Substitutions in a minibinder against an RloB family protein

The target was an RloB family protein from Dubosiella newyorkensis.

Target sequence: GKETLRILEFAQNYIRKNEIKQSHIWLVFDRDDFVAKNFDETIQKVKELDQKRKGGNTYRCAWSNECFELWILLHFSYYQTLFHRDEYIRLLKKIFRKHGYFSYQKKQRDLFEIVLKIGDPHLAVQSATKLALQQQKKRPSQARPCTYVFELVLELACYLPEEMRARF

Starting binder sequence: MKKYPAALIFEIKGKEAVLLITSSDGKEKEIKVDEIEKEIDKLSDDDNIAAIIRFIYWLINEIKKKNK

Computed backbone of the complex, before any changes:
Amino acid sequence: GKETLRILEFAQNYIRKNEIKQSHIWLVFDRDDFVAKNFDETIQKVKELDQKRKGGNTYRCAWSNECFELWILLHFSYYQTLFHRDEYIRLLKKIFRKHGYFSYQKKQRDLFEIVLKIGDPHLAVQSATKLALQQQKKRPSQARPCTYVFELVLELACYLPEEMRARF
Amino acid sequence: MKKYPAALIFEIKGKEAVLLITSSDGKEKEIKVDEIEKEIDKLSDDDNIAAIIRFIYWLINEIKKKNK
């Protein structure tokens, strides 16, 4: 039940041991069935670390409630429905097959090339922003549907090729 | 079938990236960019983290294109 706290601890130990400075640290995880208290605590601790700016490091979470597949699905439509992971996956399989691909597969080498070819990353950012605003008064563990993966893309956008950056 | 969350460390000036994960057995793994494909090959498509790692890998590779 402490999975999100453990990855934060691992990252902090890594940063200390390797004297990491002037870096972006992003924790990327799903709400899933993790313990609500620990999920919320992880996100709060990350905010506190970000405020300190020790070594010039920034800390952010790119979390998704219920799961990362929400971020992918938002490239195709705006969804406010409370889905479980299996429903997101089922919809993505239908979308991929409709566009001539075998299926949605998590490990697929060209997964995000496909998503960007048949989906709309600008729509994804707009929709994720709208969901985040709708959920902003709730604890993260209760903020569903919601994804902050769009913030990871936007914060790192200055490092992307201009053509790719413009897609978002 | 759950995999642990991931952390991405990306140097602002150095443009180096490292991926930190914990495996389902609790082991901590530091994964360099050139090792990400090999680590993805070890995952099942049922592993929840697989799409996350694929996204992170895609993002890192897009950033590298700007520097070449």

All structures and binding outcomes here were computed, not measured.

The predicted interaction with the target suffered greatly when the binder carried Asp47→Tyr, so the starting sequence remained the best design so far. The loop aspartate had only grazed target Lys106, and tyrosine found no lasting partner. Nearby, binder Asp45 traded its contacts with target Gln105 and the Lys106 backbone for a salt bridge to Lys107, suggesting a disturbed loop.

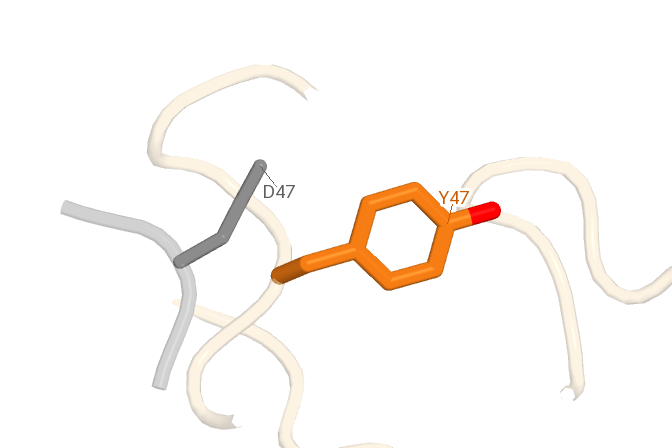
Asp47→Tyr, with the old side chain gray and the new one orange; target residues, blue in these close-ups, are too distant to appear. Each close-up shows one of several predicted models, with close polar atoms joined by dashes; the text counts only contacts that most of the models share.

Ala50→Glu, compared with the best design so far, was predicted to reduce affinity sharply. This alanine in the binder's second helix had rested against target Lys106. Glutamate leaned on target Lys107 instead, and that lysine lost its contacts with binder Ile40 and Leu43. An acid seems a natural partner for lysines, but the larger side chain may have crowded their loop.

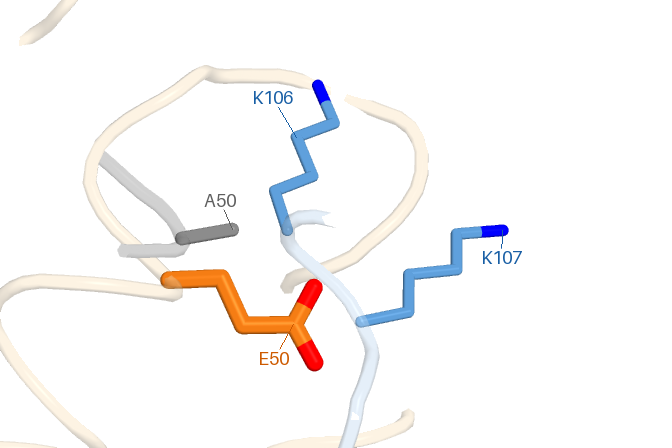
Ala50→Glu with target Lys106 and Lys107.

Glu11→Lys/Glu28→Thr/Ile52→Leu left the binder's modelled hold much looser. Position 11 stayed marginal, Thr28 still met target Phe10, and Leu52, in the second helix, still met target Val28 and Phe68. Binder Asn48 lost a hydrogen bond to target Asp32, but such modest changes did not explain the size of the drop.

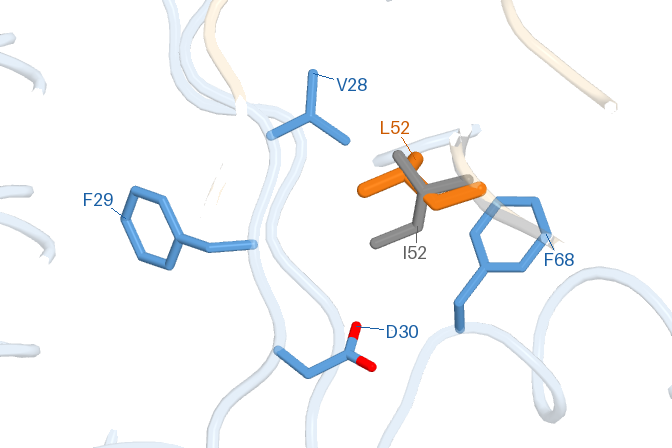
Ile52→Leu with target Val28, Phe29, Asp30 and Phe68.

As a result of Leu20→Ile/Glu37→Met/Ile40→Leu, predicted affinity decreased steeply. From the binder's second strand, Leu20 had covered target Phe10, Ala11 and Tyr14, whereas isoleucine made no stable contact. In the first helix, uncharged Met37 gave up the salt bridge to target Arg109, and Leu40 only brushed target Lys107. Any of these losses could have mattered.

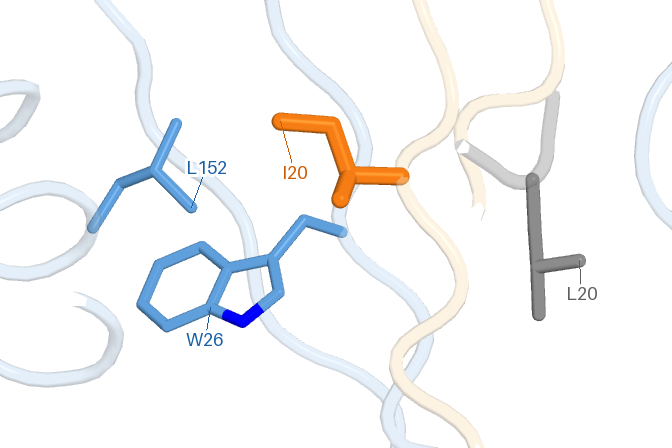
Leu20→Ile with target Trp26 and Leu152, the old binder overlaid on the new pose.

The computed interaction between the target and the Ile63→Lys variant suffered badly. Isoleucine in the second helix had nestled against target Leu156 and Tyr159, while lysine kept only faint contact with the tyrosine. This greasy patch probably offered little to compensate a positive charge.

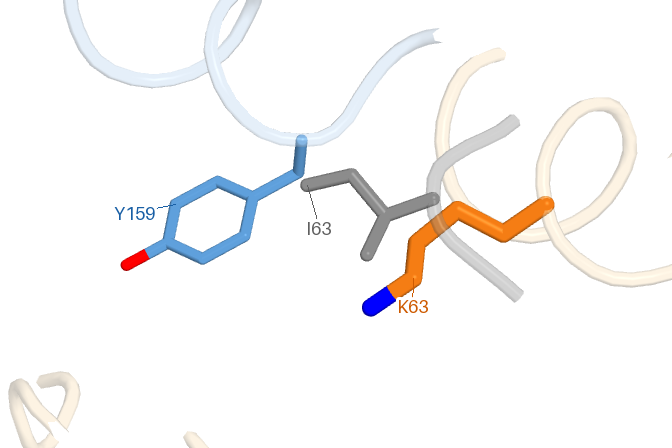
Ile63→Lys with target Tyr159, the old binder overlaid on the new pose.

Ile21→Thr/Glu30→Phe/Glu37→Lys was predicted to reduce affinity greatly relative to the best design so far. Position 21 was peripheral before and after. On the third strand, Phe30 still lay against target Tyr14 but could not supply glutamate's hydrogen bond. Lys37 replaced the acidic partner of target Arg109 with a like charge, a plausible but unisolated cause.

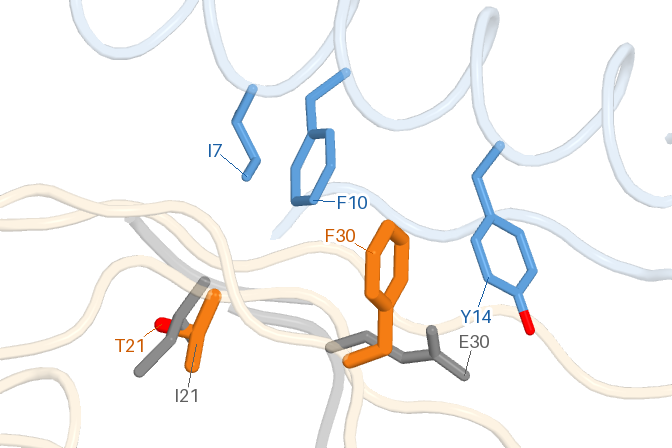
Glu30→Phe and Ile21→Thr with target Ile7, Phe10 and Tyr14.

Ala51→Trp left the predicted grip on the target far looser. Alanine in the second helix had fitted against target Phe68 and Lys106. Tryptophan reached a broad hydrophobic surface of target Phe68, Trp71, Ile72, Leu111, Phe112 and Val153, but binder Ile40 and Leu43 let go of target Lys107. The bulky ring apparently gained its contacts at the expense of the surrounding fit.

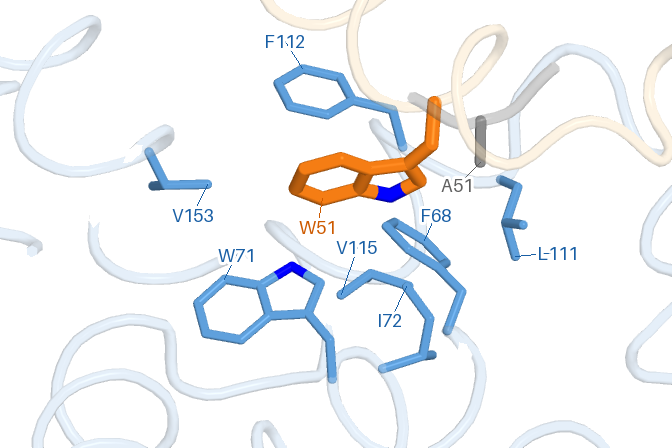
Ala51→Trp with target residues including Phe68, Trp71 and Phe112, the old binder overlaid on the new pose.

With Leu20→Trp, computed affinity decreased markedly. Despite its size, tryptophan kept none of leucine's packing on target Phe10, Ala11 and Tyr14, and binder Ile12 lost its backbone pairing with target Gln22. Since isoleucine had also lost contact here, leucine's shape seemed to matter beyond hydrophobicity alone.

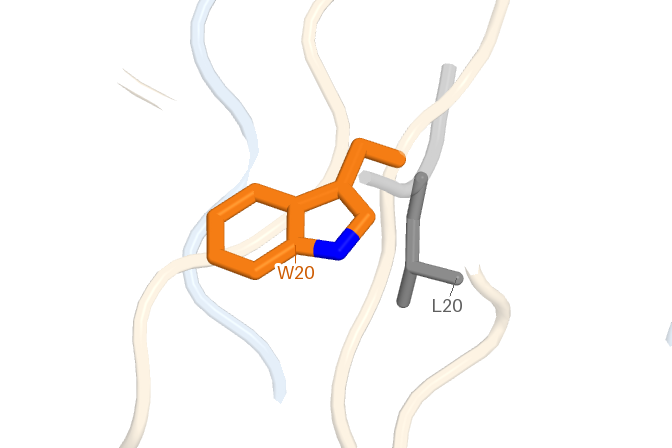
Leu20→Trp, the old binder overlaid on the new pose, with no target residue near enough to draw.

The modelled interaction with the Ala50→Asp variant suffered heavily. Aspartate scarcely reached target Lys106, where alanine had packed, and binder Ile40 and Leu43 again lost target Lys107. Both acids thus disturbed the same loop, suggesting that a small, neutral residue suited this position.

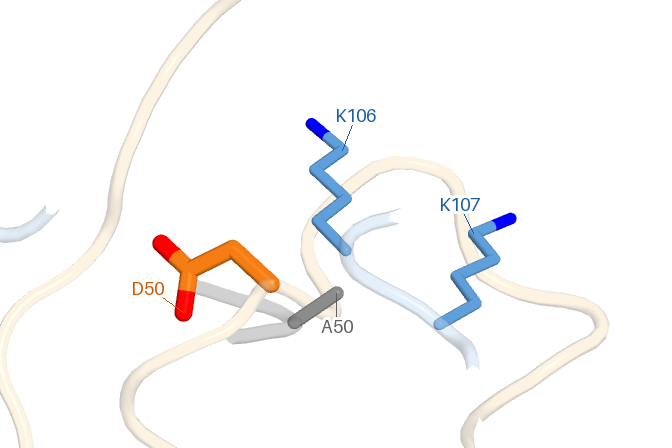
Ala50→Asp with target Lys106 and Lys107.

Ile9→Val was predicted to roughly preserve affinity, and did not replace the best design so far. Valine in the first strand retained the packing against target Tyr14 and Ile25 and added Ile15, although binder Glu30 lost its hydrogen bond to that tyrosine. Both side chains are hydrophobic, branched and comfortable in strands, which probably made them interchangeable.

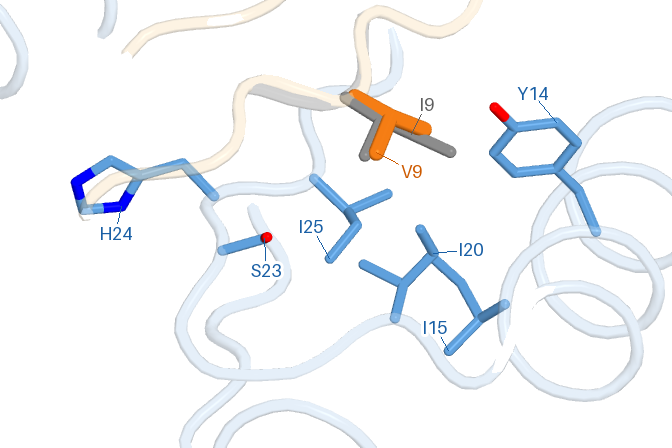
Ile9→Val with target residues including Tyr14, Ile15 and Ile25.

Ala7→Phe/Phe55→Tyr/Leu59→Met left the computed hold much looser. The pose shifted: Phe7 left target Ile7 and took over the backbone pairing with target Val28 from binder Ala6, so the first strand had slipped in register. In the second helix, Tyr55 hydrogen-bonded to target Trp71 but lost Val149 and Val153, while Met59 traded target Leu152 for Phe112, Val153 and Ala157. The individual effects could not be separated.

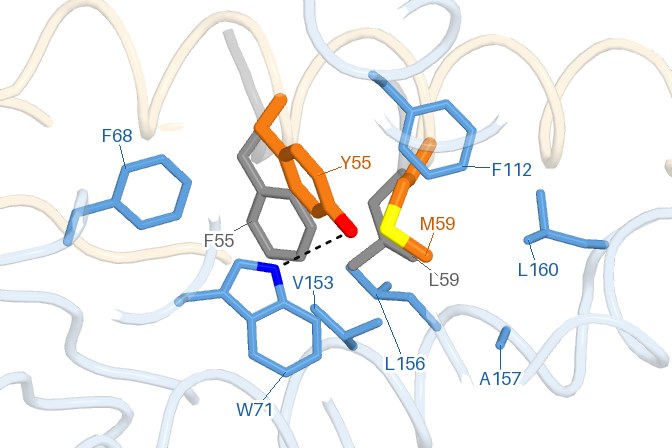
Phe55→Tyr and Leu59→Met with target residues including Phe68, Trp71, Phe112 and Leu156.

As a result of Leu8→Glu/Ile12→Gln/Lys29→Leu, predicted affinity fell steeply. Leu8 and Ile12 had paired through their backbones with target Trp26 and Gln22. In the new pose, Glu8 bonded to target Tyr14, Gln12 lay by target Arg6 and Ile7, and Leu29 lost lysine's slight contact with target Phe10. Putting polar residues along the pairing edge may have encouraged this rearrangement.

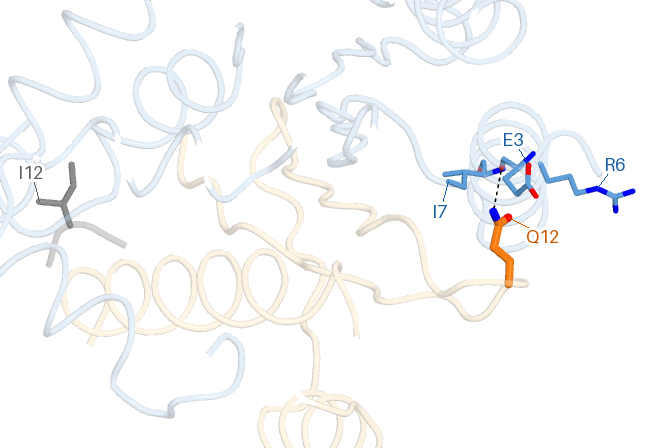
Ile12→Gln with target Glu3, Arg6 and Ile7, the old binder overlaid on the new pose.

The predicted interaction between the target and the Glu37→Arg/Asp46→Glu/Glu62→Ile variant suffered severely. Arg37 faced target Arg109 with repulsion in place of a salt bridge, and loop position 46 remained marginal. Ile62, in the second helix, extended its packing from target Met164 to Leu160 and Pro161. Each design lacking Glu37 had fared poorly, though always with other substitutions present.

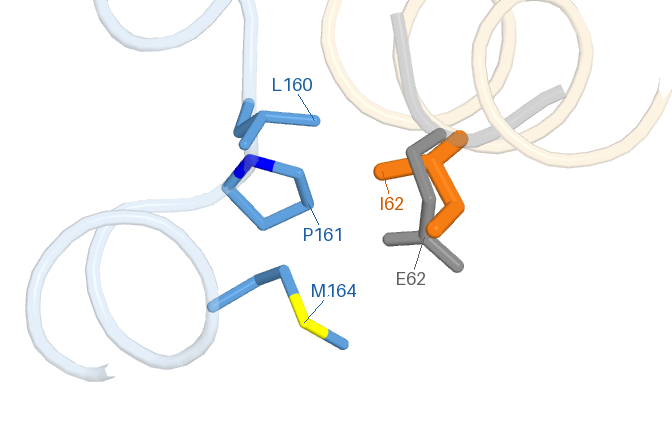
Glu62→Ile with target Leu160, Pro161 and Met164.

Ala6→Ile was predicted to enhance affinity and was carried forward as the best design so far. Position 6 kept its backbone hydrogen bond to target Val28, while binder Pro5 gained contact with target Phe34 and binder Lys15 with target Tyr159. The local contacts explained little, but isoleucine favors strands more than alanine does and may have steadied the pairing edge.

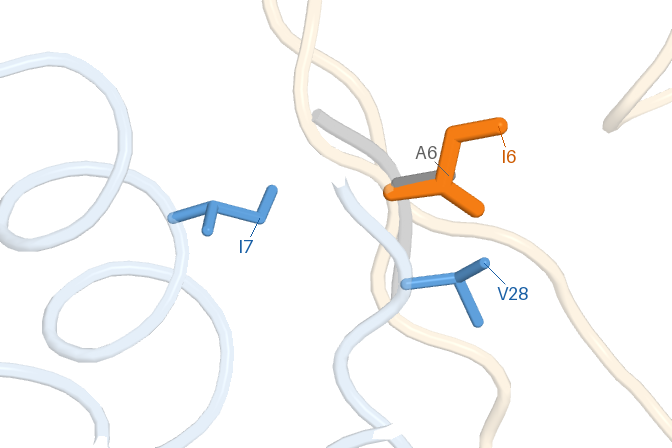
Ala6→Ile with target Ile7 and Val28.

Pro5→Met/Leu20→Trp/Lys29→Leu, added to the Ala6→Ile design, left the modelled hold far looser. The first strand slid along the target, so that Met5 paired with target His24, away from proline's site among target Glu3, Ile7, Phe29 and Phe34. Trp20 moved to target Ile20, and Leu29 had no lasting partner. Leu20→Trp had already been costly alone, so the other substitutions could not be judged.

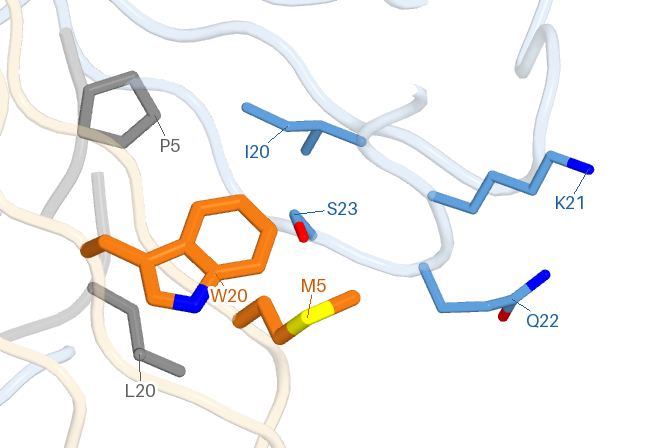
Pro5→Met and Leu20→Trp with target Ile20, Lys21, Gln22 and Ser23, the old binder overlaid on the new pose.

As a result of Pro5→Val/Val18→Ile/Ala51→Pro, predicted affinity increased over the Ala6→Ile design, and all three substitutions were kept. Val5 occupied much the same site as proline, Ile18 in the second strand still met target Tyr14, and Pro51 kept alanine's contacts with target Phe68 and Lys106. Binder Thr22 gained packing on target Ile7 and Phe10. Valine suits a strand and compact proline can suit the start of a helix, but no substitution could be credited alone.

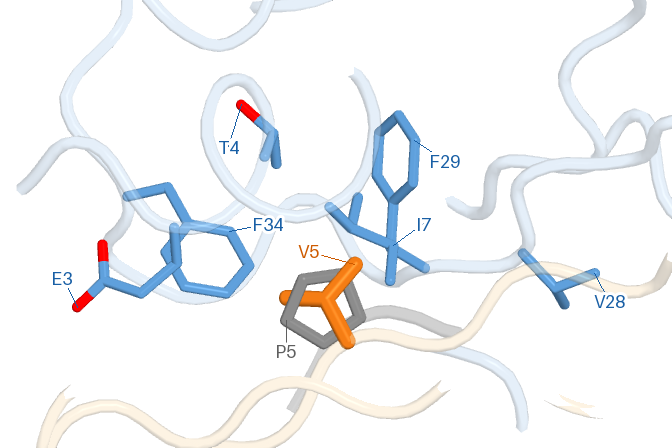
Pro5→Val with target residues including Glu3, Ile7, Phe29 and Phe34.

The best design overall was Pro5→Val/Ala6→Ile/Val18→Ile/Ala51→Pro. It was predicted to bind far better than the starting sequence, with a confidently modelled interface.

Final binder sequence: MKKYVIALIFEIKGKEAILLITSSDGKEKEIKVDEIEKEIDKLSDDDNIAPIIRFIYWLINEIKKKNK

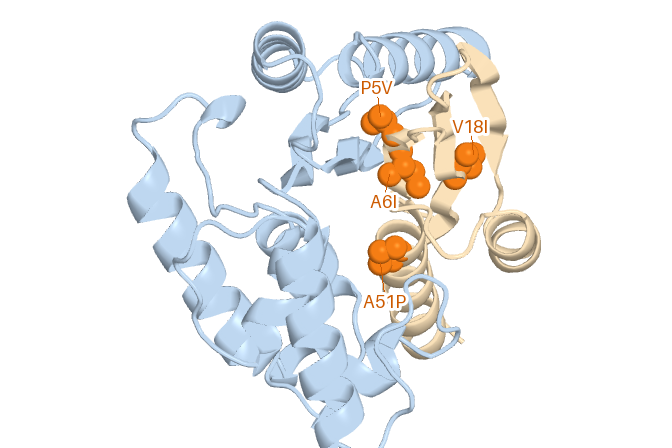
The final complex, with the target pale blue, the binder pale orange and the side chains changed from the start as orange spheres.

The predictions favored a binder whose positions 6, 8, 10 and 12 paired through the backbone with the target strand from Val28 to Gln22. Branched hydrophobic residues suited binder positions 5, 6 and 9, and Leu20 was preferred against target Phe10, Ala11 and Tyr14. In the second helix, binder Ile52, Phe55, Trp58, Leu59 and Ile63 covered a hydrophobic surface including target Phe68, Phe112, Leu156 and Tyr159. Beside target Lys106 and Lys107, the models favored compact, neutral residues at binder positions 50 and 51 and, less certainly, an acid at 37 facing target Arg109.

The predictions argued against tryptophan at binder positions 20 and 51, acids at 50, lysine at 63 and tyrosine at 47. Designs that shifted the strand pairing also fared poorly, and extra contacts at one position did not ensure a better predicted fit overall.